Engineer: One helical tyrosine on our target, a DUF433 domain-containing protein from a Verrucomicrobiota bacterium, meets loops from both chains of the starting antibody Fv.

The target sequence is: MQVVEPITHIRRDERGVAWIDDSNTKVIEVAMDHVAYGWNAQEIHAAHPHLSLGAIHAALSYYHDHKVQLDEQMERQLENYRKLRAEAPGQLKRESLEKRLGAK

The starting Fv is: VH: QVQLVQSGAEMKKPGSSVKVSCKASGGNFDKSIIDWVRQAPGQGLEWMGGIAVRYGITKYAEKFQGRLTITADRATNTAYMELSSLRFEDTAIYYCARNNPEFPLIPLMEYWGQGTLVTVSS VL: DIVMTQSPLSLPVTPGEPASISCRSNQSLVLSIGLNRLNWYLQRPGQSPQVLIYFASERQPGVPDRFSGSGSGTDFTLKISRVEAEDVGVYYCMQGGEYPYTFGPGTKVDIK

Computed backbone of the complex, before any changes:
């Protein structure tokens, strides 16, 4: 009898959001780097040096196993991003940008 | 007012190297993706490679691998390309192009430098 | 490498007329999230390229609404509803879905 070894880097919170280890990095952030920039695991690691390569590969594996759901989430994020972009470039002035950043 | 200003025209001999600079102003340089695109006389556009400035992640078209080096100096907001072992067919206008750094998840060649003519002749 | 083709390669126009430029790729440009990584650029005489359309159909801010992009997969179209004198130049499609990024050969739009 073989023992199945679990891959455990991925956890879900109460809202169903997938997180990587105890980091402050969501699976969707790694997926977005992969989709938006075409980065592989080692390139994603360069951008997220606090994550192990094993954790990044687990996140990419999780992404592909939940592809339909995560693709829909990423599409919504990019749609909102495009809307903000359409508002900003023709209307941004130094004062407006400073006010928006200051709201944090 | 994102602006890219490139270094001036270069006359080079075959076998030598050229280094073209691209100084960025406006926006956060660290969030930039800088691409290099060339255009031979009377020809179309050819993507050469690019760099994600903050992380130093580079991509190169395979035909330039081994001869092209793309770097960025964050202290001076300047990207560079260096092309070695120059050939006559490397005669072209070399452009740098940059995304909108406020929207880095859209890696679009949105702002372009004025171009740098590199002429390779004996 | 993804090969991009354009048709026609030369397009003489009269100001006020519509224009249509076709772009075709040898493989699908639809990414995993349903977006097409297809951009349109205009290079006016003596100028650097400028982006008109991204994601096949999204107009770059500041680009006039007479420019529109459409298509999906392998077939894409740029339309100019009423050509103006400032629209003269070479139009390139570009795929940004897979490295190396590749451009079409260009369509030269000129006043006849």
């Amino acid at each position: 009898m073989q023992v199945v070894e679990p891959i455990t880097h991925i956890r879900r919170d109460e809202r169903g959001v997938a997180w990587i280890d105890d980091s402050n990095t969501k699976v969707i952030e790694v997926a977005m780097d992969h989709v938006a920039y075409g980065w592989n695991a080692q390139e994603i690691h360069a951008a997220h040096p606090h994550l192990s390569l094993g954790a990044i590969h687990a996140a990419l594996s999780y992404y592909h196993d939940h592809k339909v759901q995560l693709d829909e989430q990423m599409e919504r994020q990019l749609e909102n991003y495009r809307k903000l972009r359409a508002e900003a470039p023709g209307q941004l002035k130094r004062e407006s940008l400073e006010k928006r950043l200051g709201a944090k | 007012q994102v602006q890219l200003v490139q270094s001036g025209a270069e006359m080079k001999k075959p076998g030598s190297s050229v280094k073209v600079s691209c100084k960025a102003s406006g926006g956060n340089f660290d969030k930039s993706i800088i691409d290099w695109v060339r255009q031979a006389p009377g020809q179309g556009l050819e993507w050469m490679g690019g760099i994600a400035v903050r992380y130093g992640i580079t991509k190169y078209a395979e035909k330039f691998q081994g001869r092209l080096t793309i770097t960025a100096d964050r202290a001076t907001n300047t990207a560079y390309m260096e092309l070695s072992s120059l050939r006559f067919e490397d005669t072209a206008i070399y452009y740098c192009a940059r995304n909108n750094p406020e929207f880095p998840l859209i890696p679009l060649m949105e702002y372009w430098g004025q171009g740098t003519l590199v002429t390779v002749s004996s | 490498d993804i090969v991009m083709t354009q048709s026609p390669l030369s397009l003489p126009v009269t100001p006020g007329e519509p224009a249509s430029i076709s772009c075709r790729s040898n493989q699908s440009l639809v990414l995993s999230i349903g977006l097409n990584r297809l951009n349109w650029y205009l290079q006016r005489p003596g100028q650097s390229p400028q982006v008109l359309i991204y994601f096949a159909s999204e107009r770059q801010p500041g680009v006039p609404d007479r420019f529109s992009g459409s298509g999906s997969g392998t077939d894409f179209t740029l339309k100019i509803s009423r050509v103006e004198a400032e629209d003269v130049g070479v139009y390139y499609c570009m795929q940004g879905g897979e490295y190396p990024y590749t451009f079409g050969p260009g369509t030269k739009v000129d006043i006849k």

Analyst: That is Tyr37. Target residues carry no prefix, binder residues take H: or L: for heavy or light, and numbering is sequential along each chain. All structures and binding outcomes here are computed predictions, not measurements.

Engineer: What comes of the first round, H:Phe103Leu + L:Leu31Phe + L:Arg37Leu?

Analyst: It underperforms badly in silico, with no reliable placement on the target. Originally H:Phe103 in CDR-H3 lies against Tyr81, Leu84, Arg85 and Ala88, while in CDR-L1, L:Leu31 grazes Val35 and L:Arg37 hydrogen-bonds to the backbone of Val35 and Ala36. Any of the edits could be responsible.

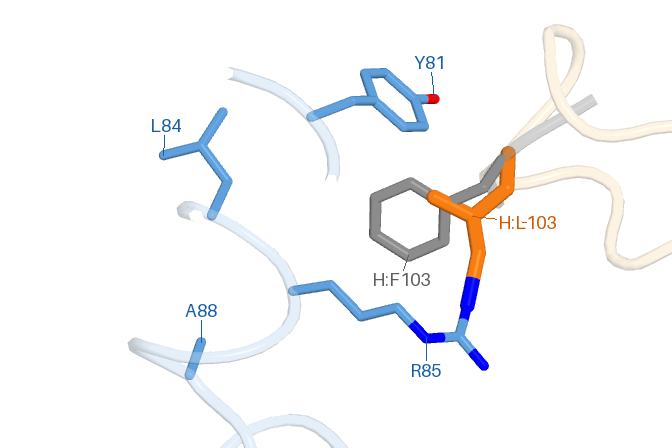
H:Phe103Leu, with the old side chain gray, the new one orange, and target residues Tyr81, Leu84, Arg85 and Ala88 blue. Here and below, any dashes link polar atoms that lie close in one sampled model; some don't hold up in repeat predictions, and the text doesn't count them.

Engineer: How about L:Tyr54His, in the framework?

Analyst: The modelled interface deteriorates. Tyrosine rests against Arg82 and Arg85 and hydrogen-bonds to the latter. Histidine, probably too short to substitute, scarcely reaches Arg85, and the binder moves.

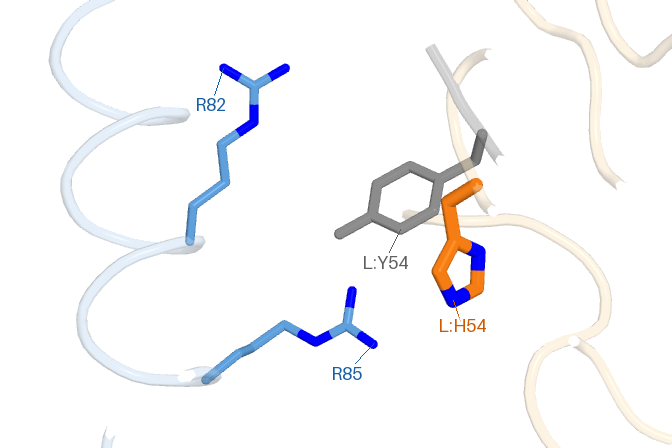
L:Tyr54His beside Arg82 and Arg85.

Engineer: And L:Leu31Ile + L:Pro61Phe + L:Tyr99Leu?

Analyst: The combination is predicted to be deleterious. L:Ile31 still only grazes Val35, and L:Phe61 in CDR-L2 reaches Pro89, but leucine cannot replace the hydrogen bond from L:Tyr99 in CDR-L3 to the Tyr37 backbone. H:Pro104 also loses its bond to Tyr37. These losses may outweigh the new packing.

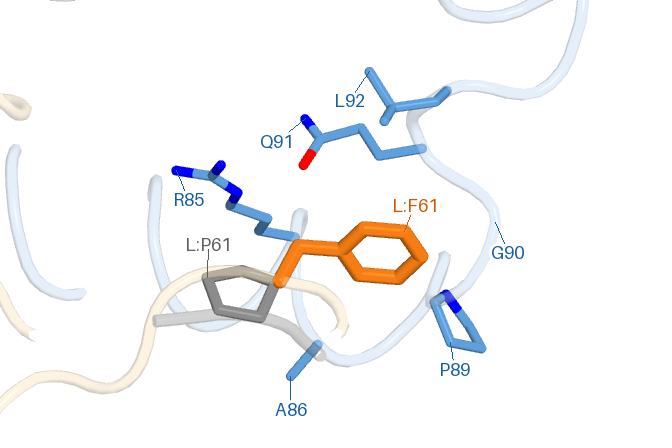
L:Pro61Phe near Arg85, Ala86 and Pro89.

Engineer: What does H:Asn100Leu + H:Glu110Phe + L:Arg37Met do?

Analyst: The modelled interface deteriorates sharply, leaving the binder's position uncertain. H:Asn100 has no stable contact to lose, but the other edits remove the charge pairing H:Glu110 with Arg85 and the hydrogen-bond donors of L:Arg37. Their separate costs are unknown.

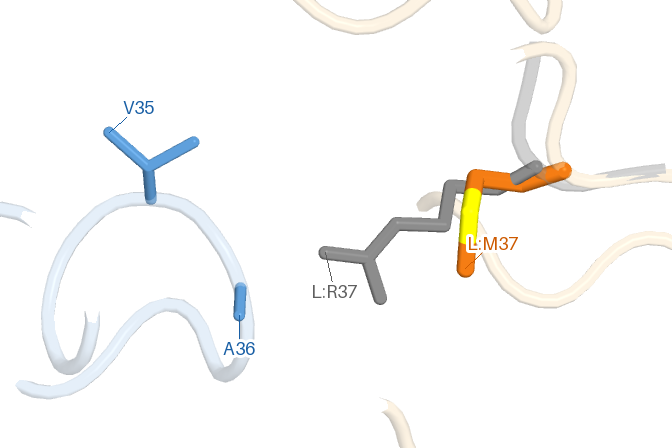
L:Arg37Met beside Val35 and Ala36.

Engineer: What about H:Pro104Val, in CDR-H3?

Analyst: It underperforms in silico. The backbone hydrogen bond to Tyr37 survives, but the binder shifts, separating H:Phe103 from Leu84, H:Leu105 from Tyr37 and L:Ser32 from Tyr63. Proline's rigid ring may help shape the loop.

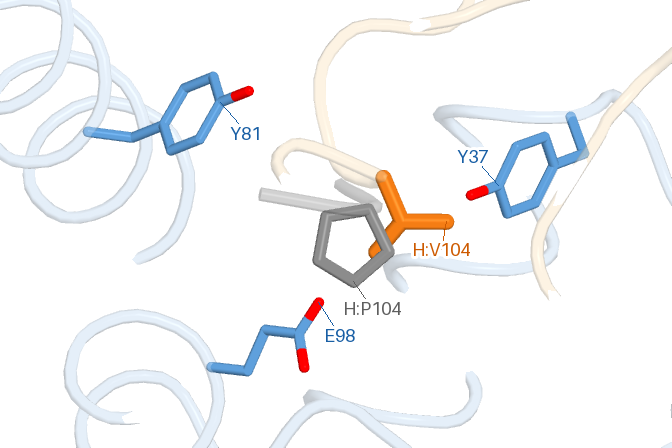
H:Pro104Val with Tyr37, Tyr81 and Glu98.

Engineer: And H:Pro107Ala, in the same loop?

Analyst: That is predicted to be strongly deleterious. Proline presses against Tyr37, and with alanine no dependable complex emerges. A methyl group probably offers the aromatic ring too little nonpolar surface.

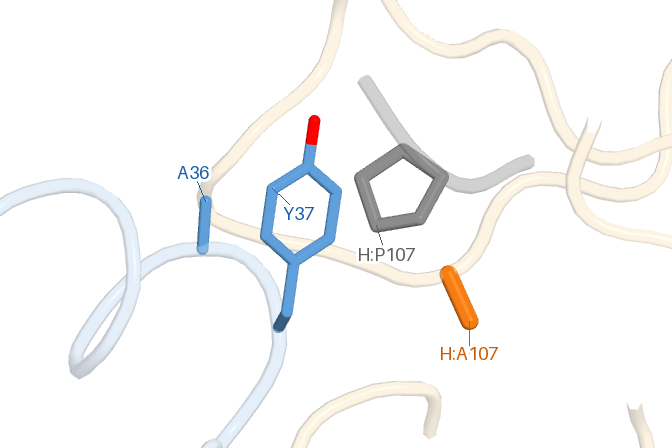
H:Pro107Ala, laid onto the earlier design's pose, near Ala36 and Tyr37.

Engineer: How does H:Lys59Ala fare, in CDR-H2?

Analyst: It underperforms by a wide margin in silico. Alanine cannot form lysine's salt bridge with Glu43, and the docking becomes uncertain, suggesting that this charge pair helps locate the heavy chain.

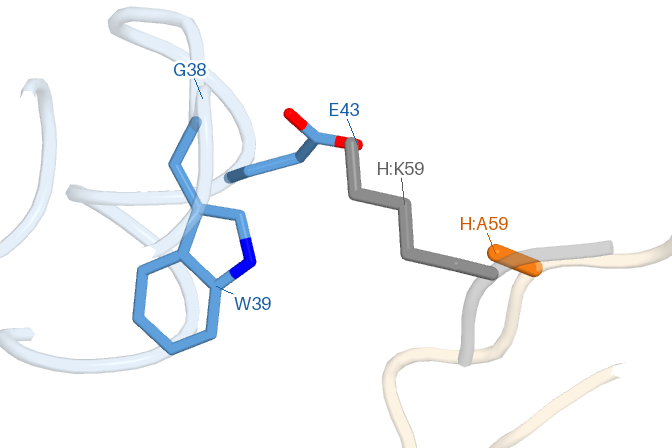
H:Lys59Ala with Gly38, Trp39 and Glu43.

Engineer: What happens with H:Pro107Leu + L:Gln60Glu?

Analyst: The pair outperforms the start in silico and becomes the best design so far. Leucine keeps the Tyr37 contact, while glutamate in CDR-L2 turns a hydrogen bond with Arg85 into a salt bridge. H:Leu105 gains Leu78, though H:Pro104 loses its bond to Tyr37. Nonpolar bulk, charge pairing or both could explain the gain.

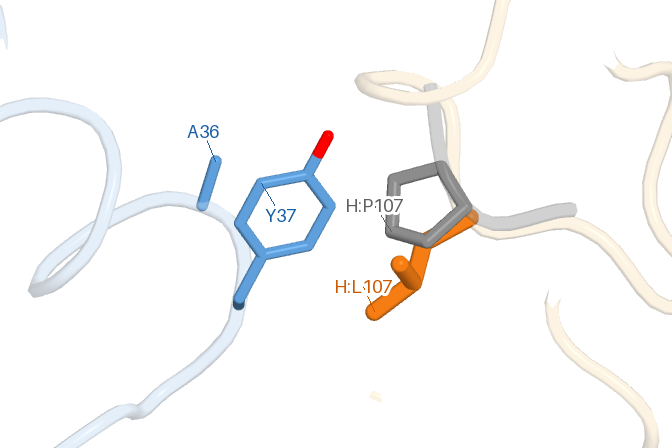
H:Pro107Leu beside Ala36 and Tyr37.

Engineer: With those carried forward, what does H:Ile57Lys do?

Analyst: The modelled interface deteriorates severely. This CDR-H2 isoleucine lies across Trp39, Glu43 and Ala46. Lysine forms a salt bridge with Glu43 but gives up the others, and the binder shifts. Nonpolar coverage seems worth more here than another charge pair.

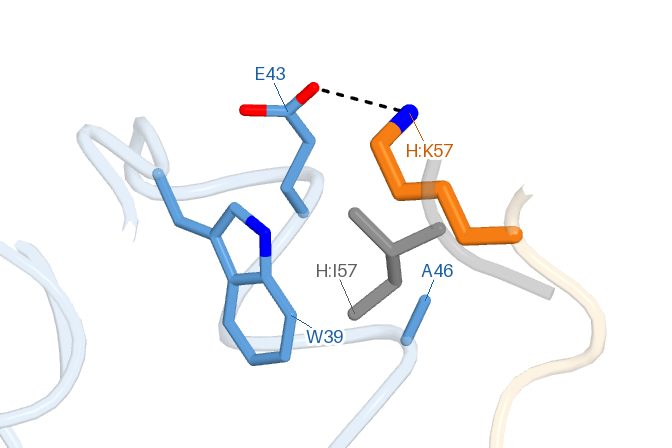
H:Ile57Lys with Trp39, Glu43 and Ala46.

Engineer: And H:Lys31His + H:Glu110Phe + L:Leu35Asp?

Analyst: This round is predicted to be highly deleterious, yielding no trustworthy arrangement. H:Lys31 in CDR-H1 has no lasting contact, but the H:Glu110 bridge to Arg85 is again removed, and aspartate puts a charge where L:Leu35 in CDR-L1 brushes nonpolar Leu78. Either change could plausibly hurt.

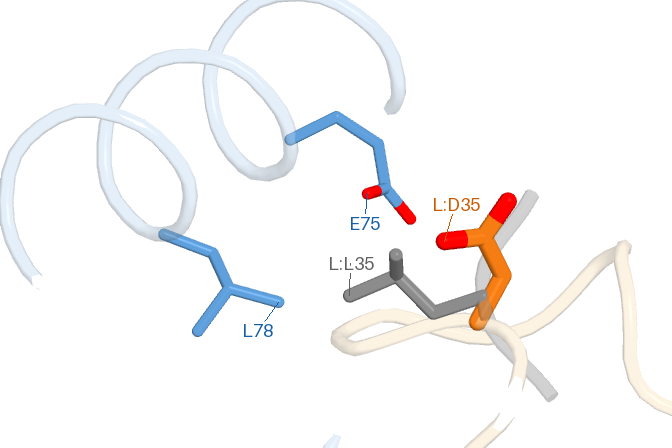
L:Leu35Asp near Glu75 and Leu78.

Engineer: What about H:Ala52Val, in CDR-H2?

Analyst: It underperforms the best design so far in silico. Alanine skims Trp39, and valine only skims Trp39 and Tyr37. Its branching may nudge the binder aside, since H:Ile57 trades Glu43 for Ala47 and H:Phe103 leaves Leu84 and Arg85.

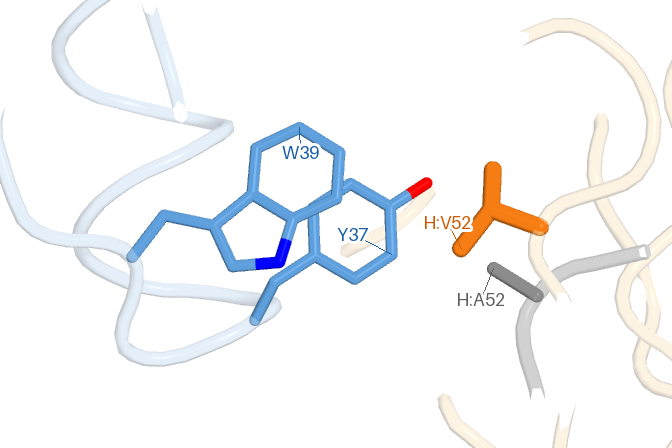
H:Ala52Val beside Tyr37 and Trp39.

Engineer: How does H:Tyr55Ser + H:Lys59Arg + H:Leu105Ile turn out?

Analyst: The modelled interface deteriorates. Serine in CDR-H2 contacts Ala46 and Ala47 but loses tyrosine's contact with Trp39. Arginine preserves the Glu43 bridge. Isoleucine keeps Met32 and Leu78 and adds Ala36, but loses Tyr37 and Tyr81. Reduced packing against aromatic rings is a possible cause, though no edit is isolated.

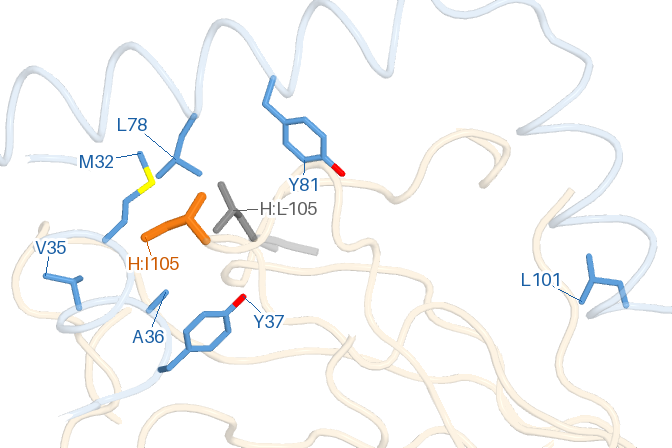
H:Leu105Ile among Met32, Ala36, Tyr37, Leu78 and Tyr81.

Engineer: And L:Pro61Ser?

Analyst: It is predicted to be neutral and is not kept. Proline makes only glancing contact with Arg85, as serine does with Arg85 and Pro89. CDR-H3 rearranges its contacts, with gains and losses apparently balancing.

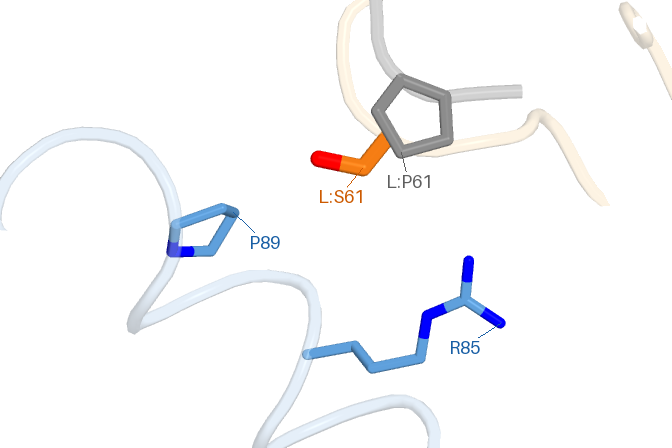
L:Pro61Ser near Arg85 and Pro89.

Engineer: What does L:Ile33Thr do, in CDR-L1?

Analyst: It underperforms in silico. Isoleucine covers Val35, Asp71, Met74 and Leu78, whereas threonine retains only Asp71, and H:Leu105 loses its backbone bond to Tyr81. This mostly hydrophobic patch seems to prefer the larger, nonpolar side chain.

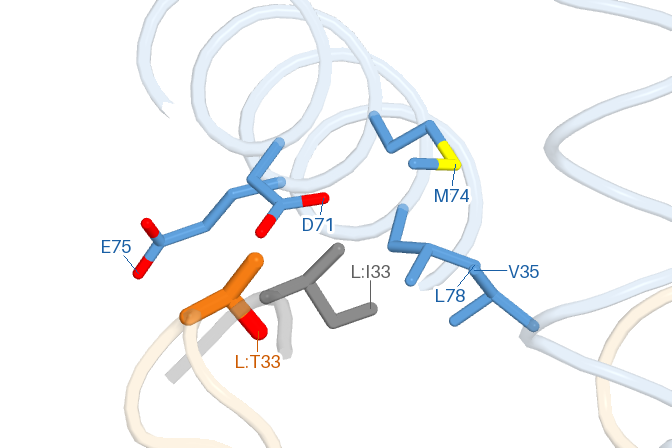
L:Ile33Thr with Val35, Asp71, Met74 and Leu78.

Engineer: How about H:Leu108Tyr + L:Phe55Asp + L:Glu60Asp?

Analyst: The modelled interface improves, and all three are carried forward. Where leucine in CDR-H3 hardly reaches Arg85, tyrosine lies against it and hydrogen-bonds to it. L:Asp55 in CDR-L2 replaces packing against Arg82 with a salt bridge, while the shorter L:Asp60 loses the Arg85 bridge. H:Phe103 moves onto Met32, Gln77 and Leu78. New polar partners for the arginines may explain the gain, but the credit cannot be divided.

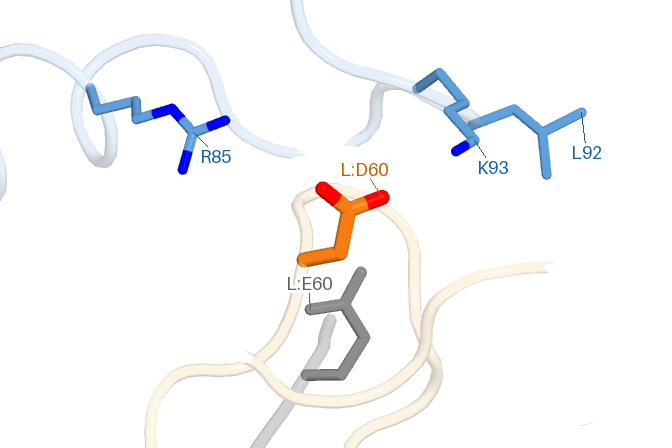
L:Glu60Asp near Arg85, Leu92 and Lys93.

Engineer: And L:Ser32Leu, in CDR-L1?

Analyst: It is predicted to be beneficial and is kept. Leucine gives up serine's hydrogen bond to Tyr63, retains the backbone bond to Lys67, and settles against Val35 and Lys67. Burying nonpolar surface probably more than repays the lost bond.

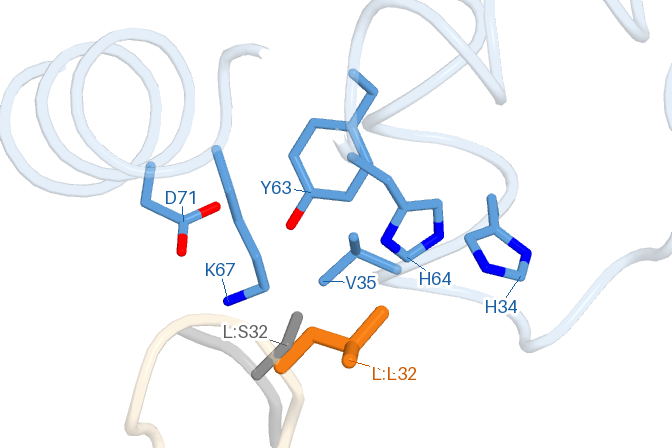
L:Ser32Leu with Val35, Tyr63 and Lys67.

Engineer: Which design is best overall?

Analyst: The one carrying H:Pro107Leu + H:Leu108Tyr + L:Ser32Leu + L:Phe55Asp + L:Gln60Asp, which far outperforms the start in silico. Its interface is confidently predicted, and in this model L:Asp60 does form a salt bridge with Arg85.

Its sequence is: VH: QVQLVQSGAEMKKPGSSVKVSCKASGGNFDKSIIDWVRQAPGQGLEWMGGIAVRYGITKYAEKFQGRLTITADRATNTAYMELSSLRFEDTAIYYCARNNPEFPLILYMEYWGQGTLVTVSS VL: DIVMTQSPLSLPVTPGEPASISCRSNQSLVLLIGLNRLNWYLQRPGQSPQVLIYDASERDPGVPDRFSGSGSGTDFTLKISRVEAEDVGVYYCMQGGEYPYTFGPGTKVDIK

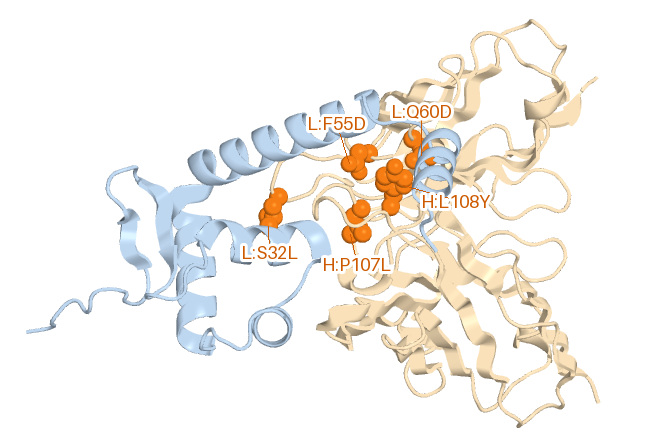
The whole final complex, with the target pale blue, the binder pale orange and side chains that differ from the start as orange spheres.

Engineer: So what does this target want from a binder?

Analyst: The predictions favor a nonpolar center with charge pairs on either side. Around Tyr37, that means packing from H:Ile33, H:Pro104 and H:Leu107, plus L:Tyr99 bonding to its backbone. H:Phe103, H:Leu105 and H:Ile106 supply hydrophobic bulk across Met32, Leu78 and Tyr81. H:Tyr55 and H:Ile57 cover Trp39, and aliphatic L:Leu32 and L:Ile33 cover Val35.

On one flank, Glu43 is best met by a positive side chain, H:Lys59. On the other, Arg82 and Arg85 suit acids and tyrosines: L:Asp55 and L:Glu58 for the former, and H:Glu110, L:Asp60 and H:Tyr108 for the latter.

Single edits argue against alanine at H:59 or H:107, lysine at H:57, threonine at L:33, histidine at L:54, and valine at H:52 or H:104. Nonpolar replacements for L:Arg37, L:Tyr99 and H:Glu110 also look unfavorable, though only combined edits support that. Overall, the predictions favor adding salt bridges where the target's hydrophobic patches stay covered.